# Editing a minibinder against an HNH endonuclease

A lone tryptophan marks this site on an HNH endonuclease family protein from Rhodovulum sulfidophilum. It sits on a strand between an arginine and a phenylalanine, while other parts of the site offer nonpolar patches and an arginine-bearing helix.

Target sequence: MAFPPDAVRVASLTLKQITSSLRVHGRWFAPYTGQVITDAGDLDIDHIVPLRYAWGHGAASWPAAKRARFARDPVNLLPVNASANRSKGARGPLEWLPPDPGFRCQYVLRFRRIAASYGLVQSAAEERELVALTGRVCGA

Starting minibinder, 82 residues: DLRKGDKIEVKATKNKEKKKYHLEITLTYDSYPIKNELFFSDEKIFEKHKKLVEEAKKALENGEKMDPKSRQLLVTVKGIPL

The predicted pose of the binder on its target:
């Protein structure tokens, strides 16, 4: 088993169960689309840096404990519209960006910071493209 | 790995007469705040969540390893109330 049980799938199921049976409800800002969501059925918990992306960029060689930390790290988890999450899949920022242009700069910065903090490996060409992308979405 | 300015801010409001309790939780990561809100009708459930969010806040600010309950709560704050 490459990663521990899928925290994203478990979180999505738990959201639906909790909002239907507990005395708690929420308002979640979903930054990929800029929407506030109050219906847990419309919400997914997304890995900013997807597990499959990380696998292809060095996570395959990590100790199991490090993979478990990555899969459940709150800095890598974001409430988002389920439709936007399906659109993203396991793609990185060179292949997909949030539909809301207002979050794109922050998305790329978070992606790169999380990837760097876990020591994910980027090729020199990927790093140049990521730097250029950062300049485009964060620059004036 | 935390930077200056990363933080969890917690604002708690209680109205015991109307049994309405509110947590406003702002997670700032990489200088960008994202605010989420939880609303409770049960004081004990509210106090439990408030305590766990405050413990997560301390762990984050002190660079401490978060215990599993505090880590799970941050997932809850982002989308899953406990």
């Amino acid at each position: 088993m490459a990663f521990p049980p899928d925290a994203v799938r478990v979180a999505s199921l738990t959201l639906k169960q909790i909002t239907s049976s507990l005395r708690v409800h929420g308002r979640w800002f979903a930054p990929y689309t800029g929407q506030v969501i109050t219906d847990a059925g419309d919400l997914d918990i997304d890995h900013i840096v997807p597990l499959r992306y990380a696998w292809g960029h060095g996570a395959a060689s990590w100790p199991a404990a490090k993979r478990a930390r990555f899969a459940r790290d709150p800095v890598n988890l974001l409430p988002v519209n389920a439709s936007a999450n399906r659109s993203k899949g396991a793609r990185g920022p060179l292949e997909w960006l949030p539909p809301d242009p207002g979050f794109r700069c922050q998305y790329v910065l978070r992606f790169r910071r999380i990837a760097a903090s876990y020591g994910l490996v980027q090729s020199a060409a990927e790093e140049r493209e990521l730097v250029a992308l950062t300049g485009r979405v964060c620059g004036a | 790995d935390l930077r200056k300015g990363d933080k969890i801010e917690v604002k708690a409001t209680k109205n015991k007469e109307k049994k309405k309790y509110h947590l406003e939780i702002t997670l700032t990561y990489d200088s960008y705040p994202i605010k989420n809100e939880l609303f409770f009708s049960d004081e004990k459930i509210f106090e439990k969540h408030k305590k766990l969010v405050e413990e997560a806040k301390k762990a984050l600010e002190n660079g401490e390893k978060m215990d599993p309950k505090s880590r799970q709560l941050l997932v809850t704050v982002k989308g899953i109330p406990l």

All structures and binding effects here are model predictions, so experiments might show something different.

At the start, the binder's third strand paired with the target through backbone hydrogen bonds, from Glu37 to target Arg27 and from Phe39 to target His25. Binder Asp42 formed a salt bridge with target Arg23, as binder Asp6 and Asp30 did with target Arg113. Each mutant was made from, and compared with, the best design so far, called the template.

## 1. D42Y

With D42Y, computed binding went down sharply. Asp42, in a binder loop, had paired with target Arg23, a charge that tyrosine cannot balance. Losing that salt bridge may have been the cause, but the mutant could not be placed reliably on the target. Asp42 stayed.

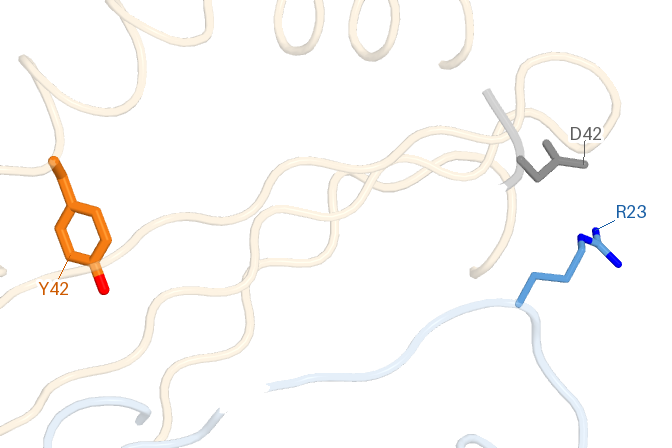
D42Y beside target Arg23, laid onto the earlier pose, with the old side chain gray, the new one orange and the target's residues blue. Dashes in these pictures mark polar contacts in a single prediction; only those that persist from model to model count as bonds in the text.

## 2. K78L

The K78L mutant was predicted to bind far more tightly and became the template. Lys78, on the binder's second helix, had only grazed target Trp28, and leucine made no lasting contact. Elsewhere, binder Tyr32, Leu38 and Val77 gained packing against target Phe29, Trp28 and Ile18, respectively, although binder Asp6 lost its salt bridge. Removing a charge beside this nonpolar surface plausibly let the neighbours settle closer.

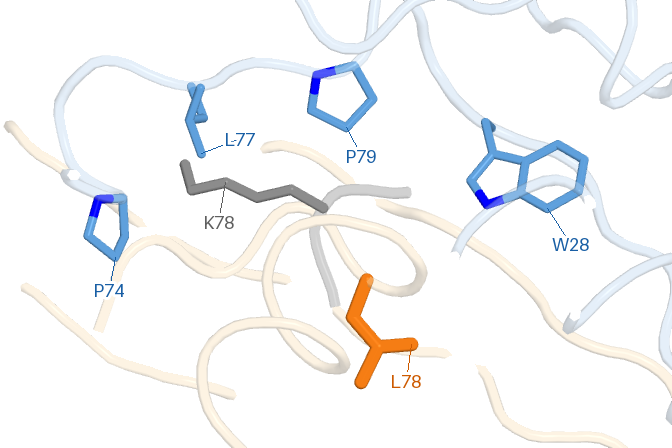
K78L with target Trp28, Pro74, Leu77 and Pro79.

## 3. Q72N

Q72N lowered computed binding and was dropped. Gln72, on the binder's second helix, had brushed target Val10 and Ala11, whereas the shorter asparagine reached only Val10. Binder Tyr32 and Leu38 also lost their new packing on target Phe29 and Trp28, which may have mattered more than the local change.

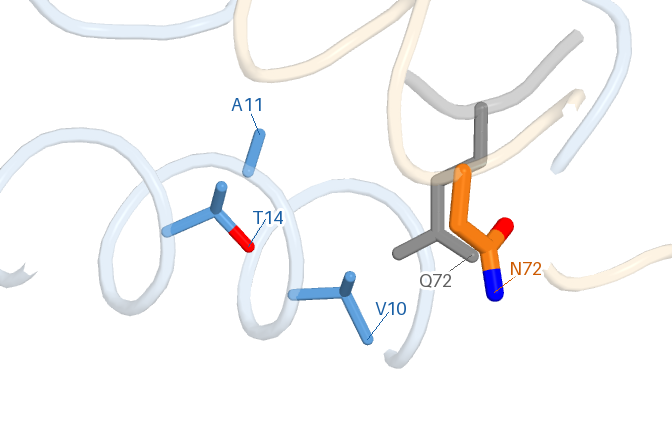
Q72N with target Val10, Ala11 and Thr14.

## 4. Y32F and E37I

Together, Y32F and E37I sent computed binding far down, and neither was kept. On the binder's third strand, Tyr32 had rested against target Phe29, Phe103 and Gln106, while Glu37 had formed a salt bridge with target Arg27. Phenylalanine keeps the ring, but isoleucine abandons the charge, making E37I the likelier culprit. The mutant gave no dependable pose in which to check this.

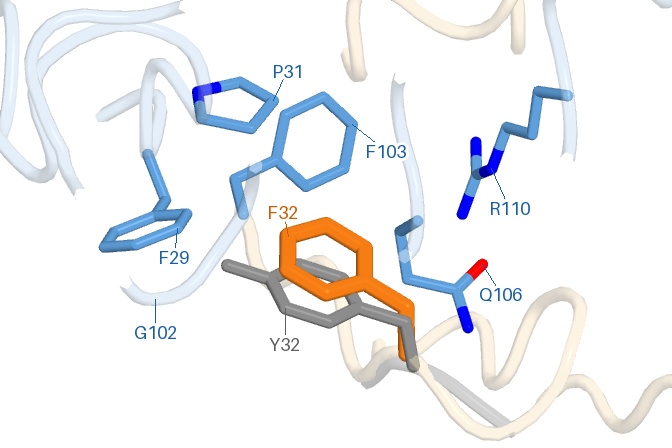
Y32F on the earlier pose, with target Phe29, Phe103, Gln106 and Arg110.

## 5. F40E

The F40E mutant was predicted to bind much more weakly and was discarded. Phe40, on the binder's third strand, had covered target Val24. Glutamate found no stable partner, and the binder adopted a different pose. A carboxylate was probably a poor substitute for a ring against that nonpolar side chain.

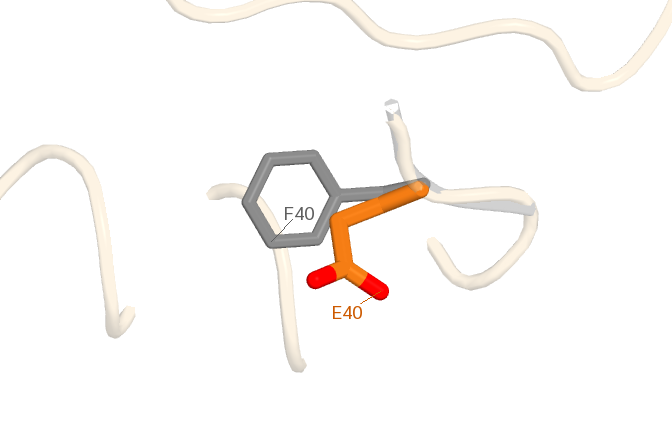
F40E, with the old binder laid onto the new pose and no target residue close enough to draw.

## 6. K35R

K35R left computed binding about the same, so the template kept lysine. At this third-strand position, both residues merely skimmed target Arg27 and Phe29. Exchanging one long, positive side chain for another apparently offered the target nothing new.

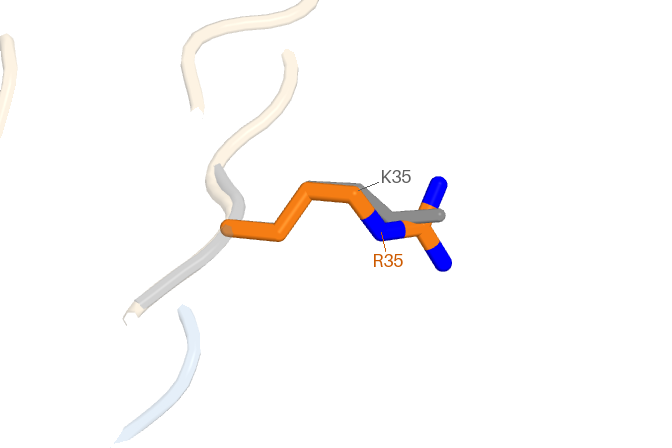
K35R, with no target residue near enough to show.

## 7. D30G and H49T

Computed binding went up with D30G and H49T, and both entered the template. Binder loop residue Asp30 had contacted target Gln106 and paired with Arg113, while glycine only brushed target Gln106 and Arg110. On the binder's first helix, Thr49 gave up histidine's faint contact with target Leu22 and Val24.

The gains came elsewhere: binder Asp1 met target Val75 and Arg110, and binder Asp6 formed a salt bridge with Arg110. A more flexible loop may have allowed this, but neither edit was tested alone.

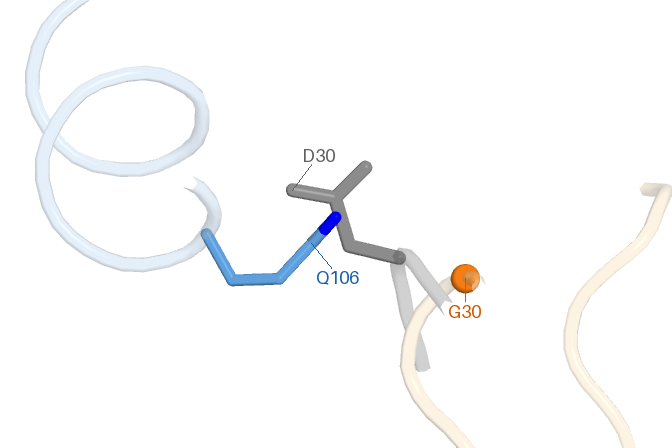
D30G near target Gln106, with the old binder laid onto the new pose.

## 8. N36D and L78I

The mutant carrying N36D and L78I was predicted to bind far more weakly and was set aside. Binder Asn36 had lain against target Trp28 and hydrogen-bonded to the backbone of Phe29, while binder Leu78 had a backbone hydrogen bond to Trp28. Aspartate lacks asparagine's side-chain donor, and branched isoleucine suits a helix less well. Either could have hurt, and no trustworthy pose emerged.

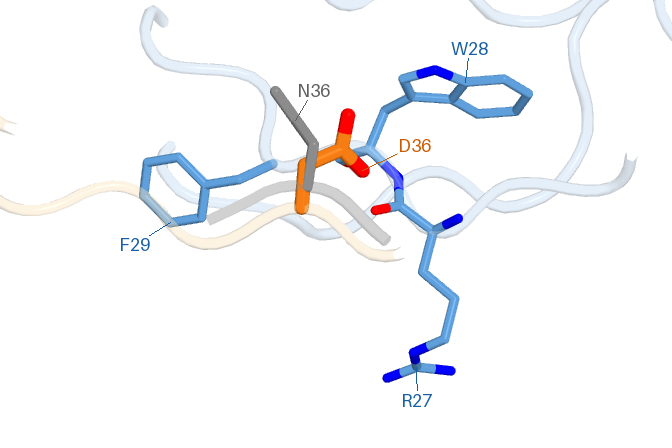
N36D on the earlier pose, with target Arg27, Trp28 and Phe29.

## 9. Y32N and I45T

With Y32N and I45T, computed binding held roughly steady, and the template stood. Binder Asn32 traded tyrosine's broad contact, including target Phe29 and Phe103, for a hydrogen bond to the backbone of target Gly102. On the binder's first helix, Thr45 touched target Leu22 more lightly than isoleucine had. New packing of binder Gln72 on target Pro74, and binder Pro81 on target Pro31, may have compensated.

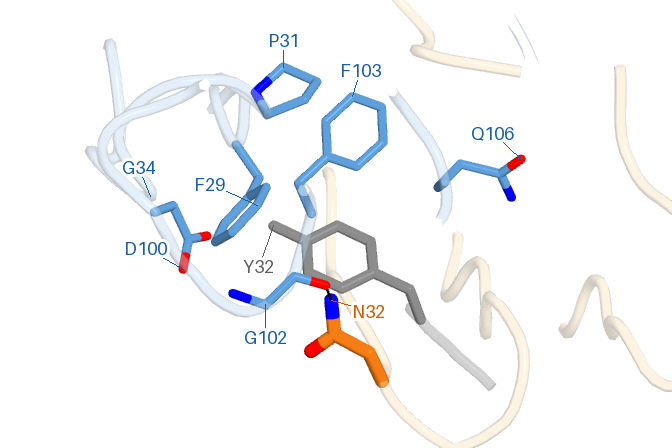
Y32N with target Phe29, Pro31, Asp100, Gly102 and Phe103.

## 10. L78Y and I80R

Computed binding fell steeply with L78Y and I80R, so both were dropped. Binder Tyr78 lost the backbone hydrogen bond to target Trp28. In the following loop, Ile80 had grazed target Pro79, whereas arginine skimmed target Pro74, Val75 and Leu77. The pose shifted, and binder Asp1 and Asp6 lost bonds to target Arg110. Extra bulk, or a charge beside nonpolar residues, could have been responsible.

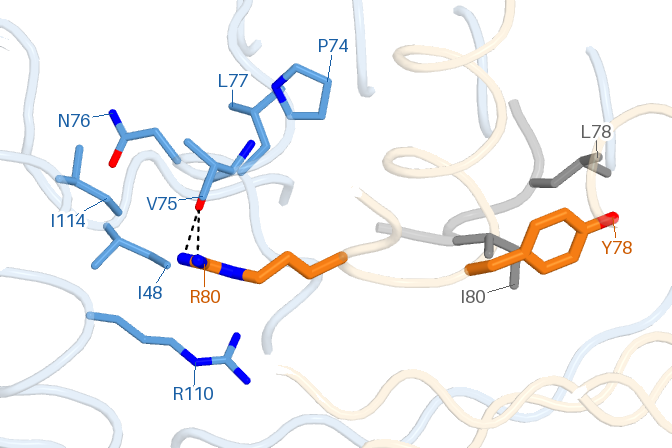
I80R and L78Y near target Pro74, Val75, Leu77 and Arg110, with the old binder laid onto the new pose.

## 11. D1G and K35L

D1G and K35L made little difference to computed binding and were not kept. The binder's first residue lost salt bridges with target Arg110 and Arg113 but gained backbone hydrogen bonds with target Val75 and Leu77. Binder Leu35 bonded through its backbone to target Phe29, which lysine had only brushed. These gains and losses may have cancelled.

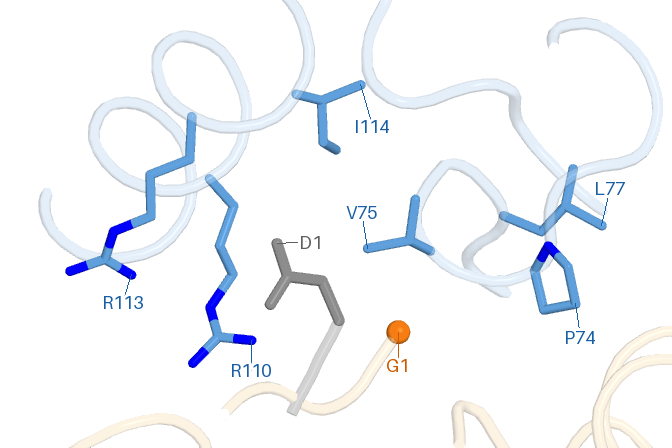
D1G with target Val75, Leu77, Arg110 and Arg113.

## 12. T28I

The T28I mutant was predicted to bind about as tightly as the template, which remained in place. Neither threonine nor isoleucine at this position on the binder's second strand made sustained contact with the target, consistent with the lack of effect.

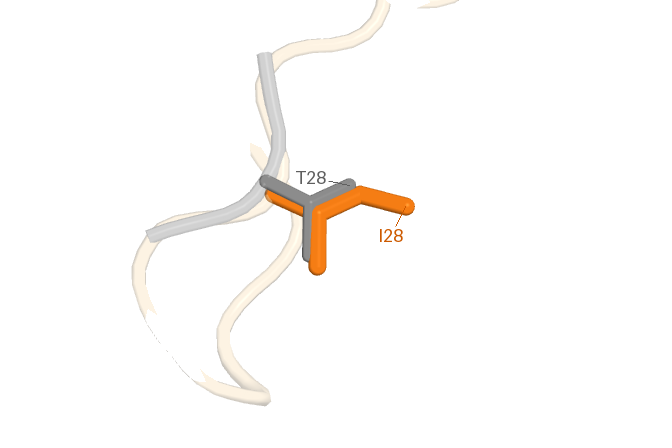
T28I, with no target residue within drawing range.

## 13. G30Y and G79V

G30Y and G79V brought computed binding down, and both loop glycines stayed. Where they had made only light contact, binder Tyr30 pressed against target Gln106, Leu109 and Arg113, and binder Val79 against target Leu15, Trp28 and Pro79. However, binder Asp1 and Asp6 lost the contacts gained in mutant 7. Filling these spaces may have displaced more useful interactions or strained the loops.

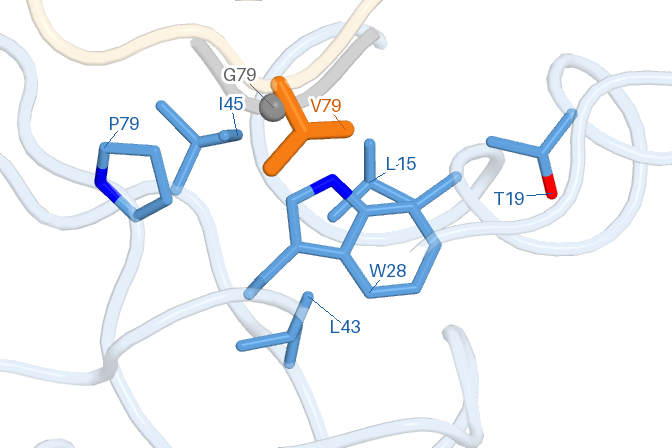
G79V with target Leu15, Trp28 and Pro79.

## 14. T28I and I34T

Combining T28I with I34T gave a mutant predicted to bind more tightly, and it became the template. Binder Ile28 still had no steady partner. On the third strand, Thr34 kept isoleucine's packing on target Phe29 but released Pro31. Binder Tyr29 now reached target Phe29 too, and binder Asp6 switched from target Arg110 to Gln106.

Since T28I alone had been neutral, I34T probably drove the gain, perhaps by making room around Phe29, though the edits may have cooperated.

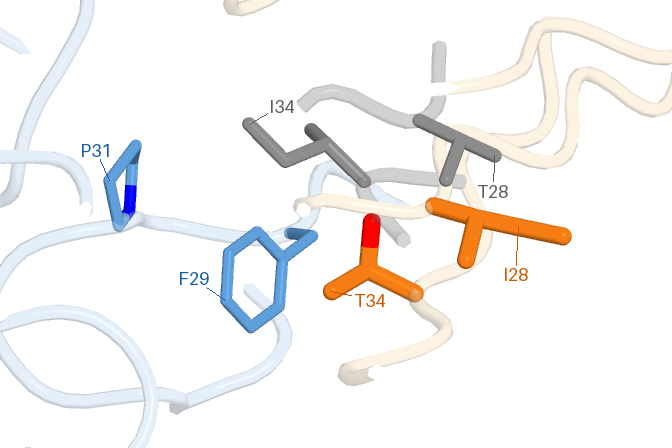
I34T and T28I with target Phe29 and Pro31.

## 15. T34G

After T34G, computed binding went down, so threonine was retained. Glycine scarcely reached target Phe29, against which Thr34 had packed, and binder Tyr29 lost that ring as well. Position 34 seemed to suit a modest side chain, which could both touch the target and support the strand better than glycine.

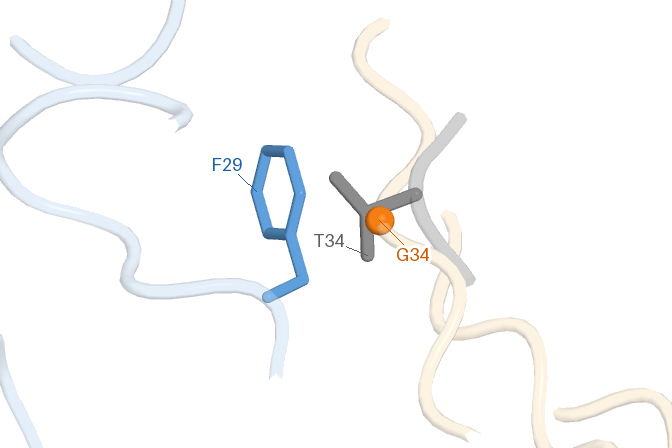
T34G beside target Phe29.

## 16. R71L

The R71L mutant was predicted to bind more weakly and was not carried forward. Arg71, on the binder's second helix, had lain across target Pro74 and Val75 and hydrogen-bonded to the Pro74 backbone. Leucine kept only the Pro74 packing. Arginine's reach and hydrogen bond apparently outweighed any repulsion from nearby target Arg110.

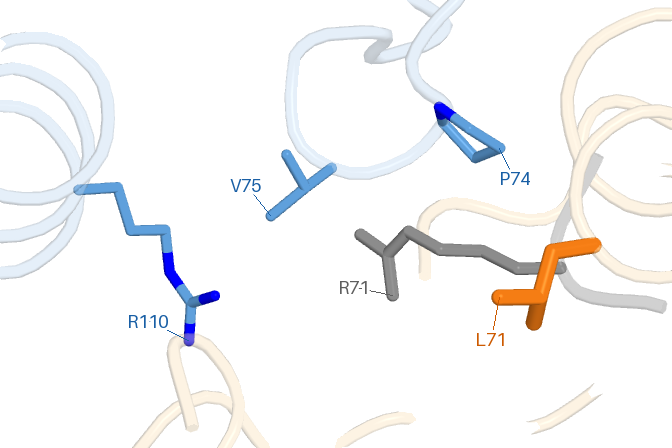
R71L with target Pro74, Val75 and Arg110.

## 17. T76V and P81I

T76V with P81I caused a large drop in computed binding, leaving the template unchanged. On the binder's second helix, Val76 settled against target Ala11 and Thr14, replacing threonine's light contacts around target Leu15 and Ile18. In the binder's terminal loop, Ile81 kept target Pro79 but exchanged target Pro31 for Leu78. Losing proline's rigidity may have unsettled the loop, although T76V could also have contributed.

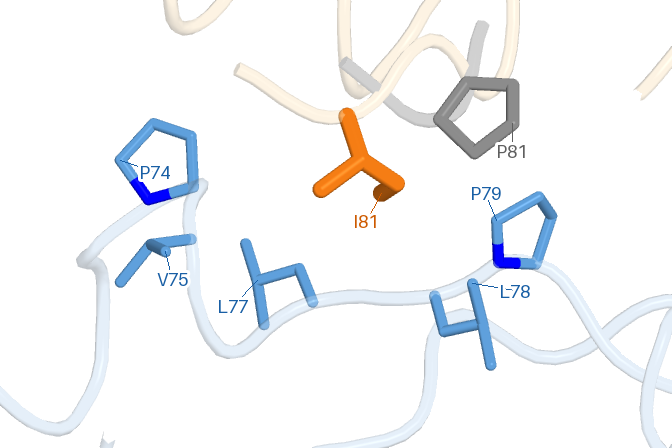
P81I near target Leu77, Leu78 and Pro79, with the old binder laid onto the new pose.

## 18. P81L

With P81L alone, the binder was predicted to bind far more weakly, and proline stayed. Leucine left target Pro31 and Pro79 for target Leu78, while binder Asp1 and Asp6 lost hydrogen bonds to the arginine-bearing helix. Alongside the previous mutant, this suggested that proline's compact, rigid shape mattered more than nonpolar bulk.

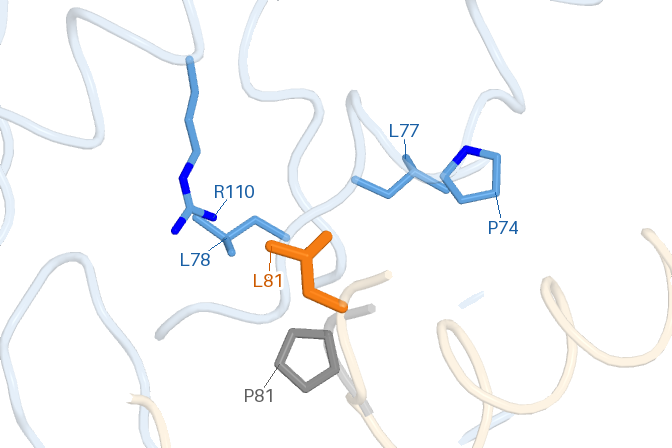
P81L near target Pro74, Leu77, Leu78 and Arg110, with the old binder laid onto the new pose.

## What this target wants from a binder

The best design was mutant 14, carrying T28I, D30G, I34T, H49T and K78L. It was predicted to bind far more tightly than the start, with a confidently modelled interface.

Final sequence: DLRKGDKIEVKATKNKEKKKYHLEITLIYGSYPTKNELFFSDEKIFEKTKKLVEEAKKALENGEKMDPKSRQLLVTVLGIPL

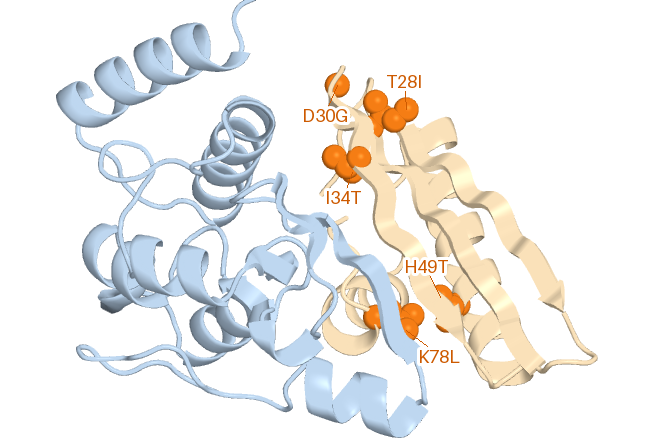
The whole final complex, with the target pale blue, the binder pale orange and side chains that differ from the start as orange spheres.

The predictions favored a binder strand paired with target His25 and Arg27, with acidic Glu37 and Asp42 facing target Arg27 and Arg23. Nonpolar Leu38 and Phe40 covered the target's Val24 and Trp28 patch, while a small Thr34 and the amide of Asn36 met target Phe29. Support for Asn36 and Glu37 came only from contacts and paired edits.

Elsewhere on the binder, they favored leucine over lysine at 78, long polar side chains at 71 and 72, and proline at 81. Paired edits also pointed, less firmly, to glycines at 30 and 79, while positions 32 and 35 tolerated some change.

The predictions argued against putting an acid at binder position 40, removing the acid at 42, stripping the side chain from 34 or crowding positions 78 to 81. Added local packing did not guarantee tighter computed binding, and the improvements came with contacts gained away from the edited residues.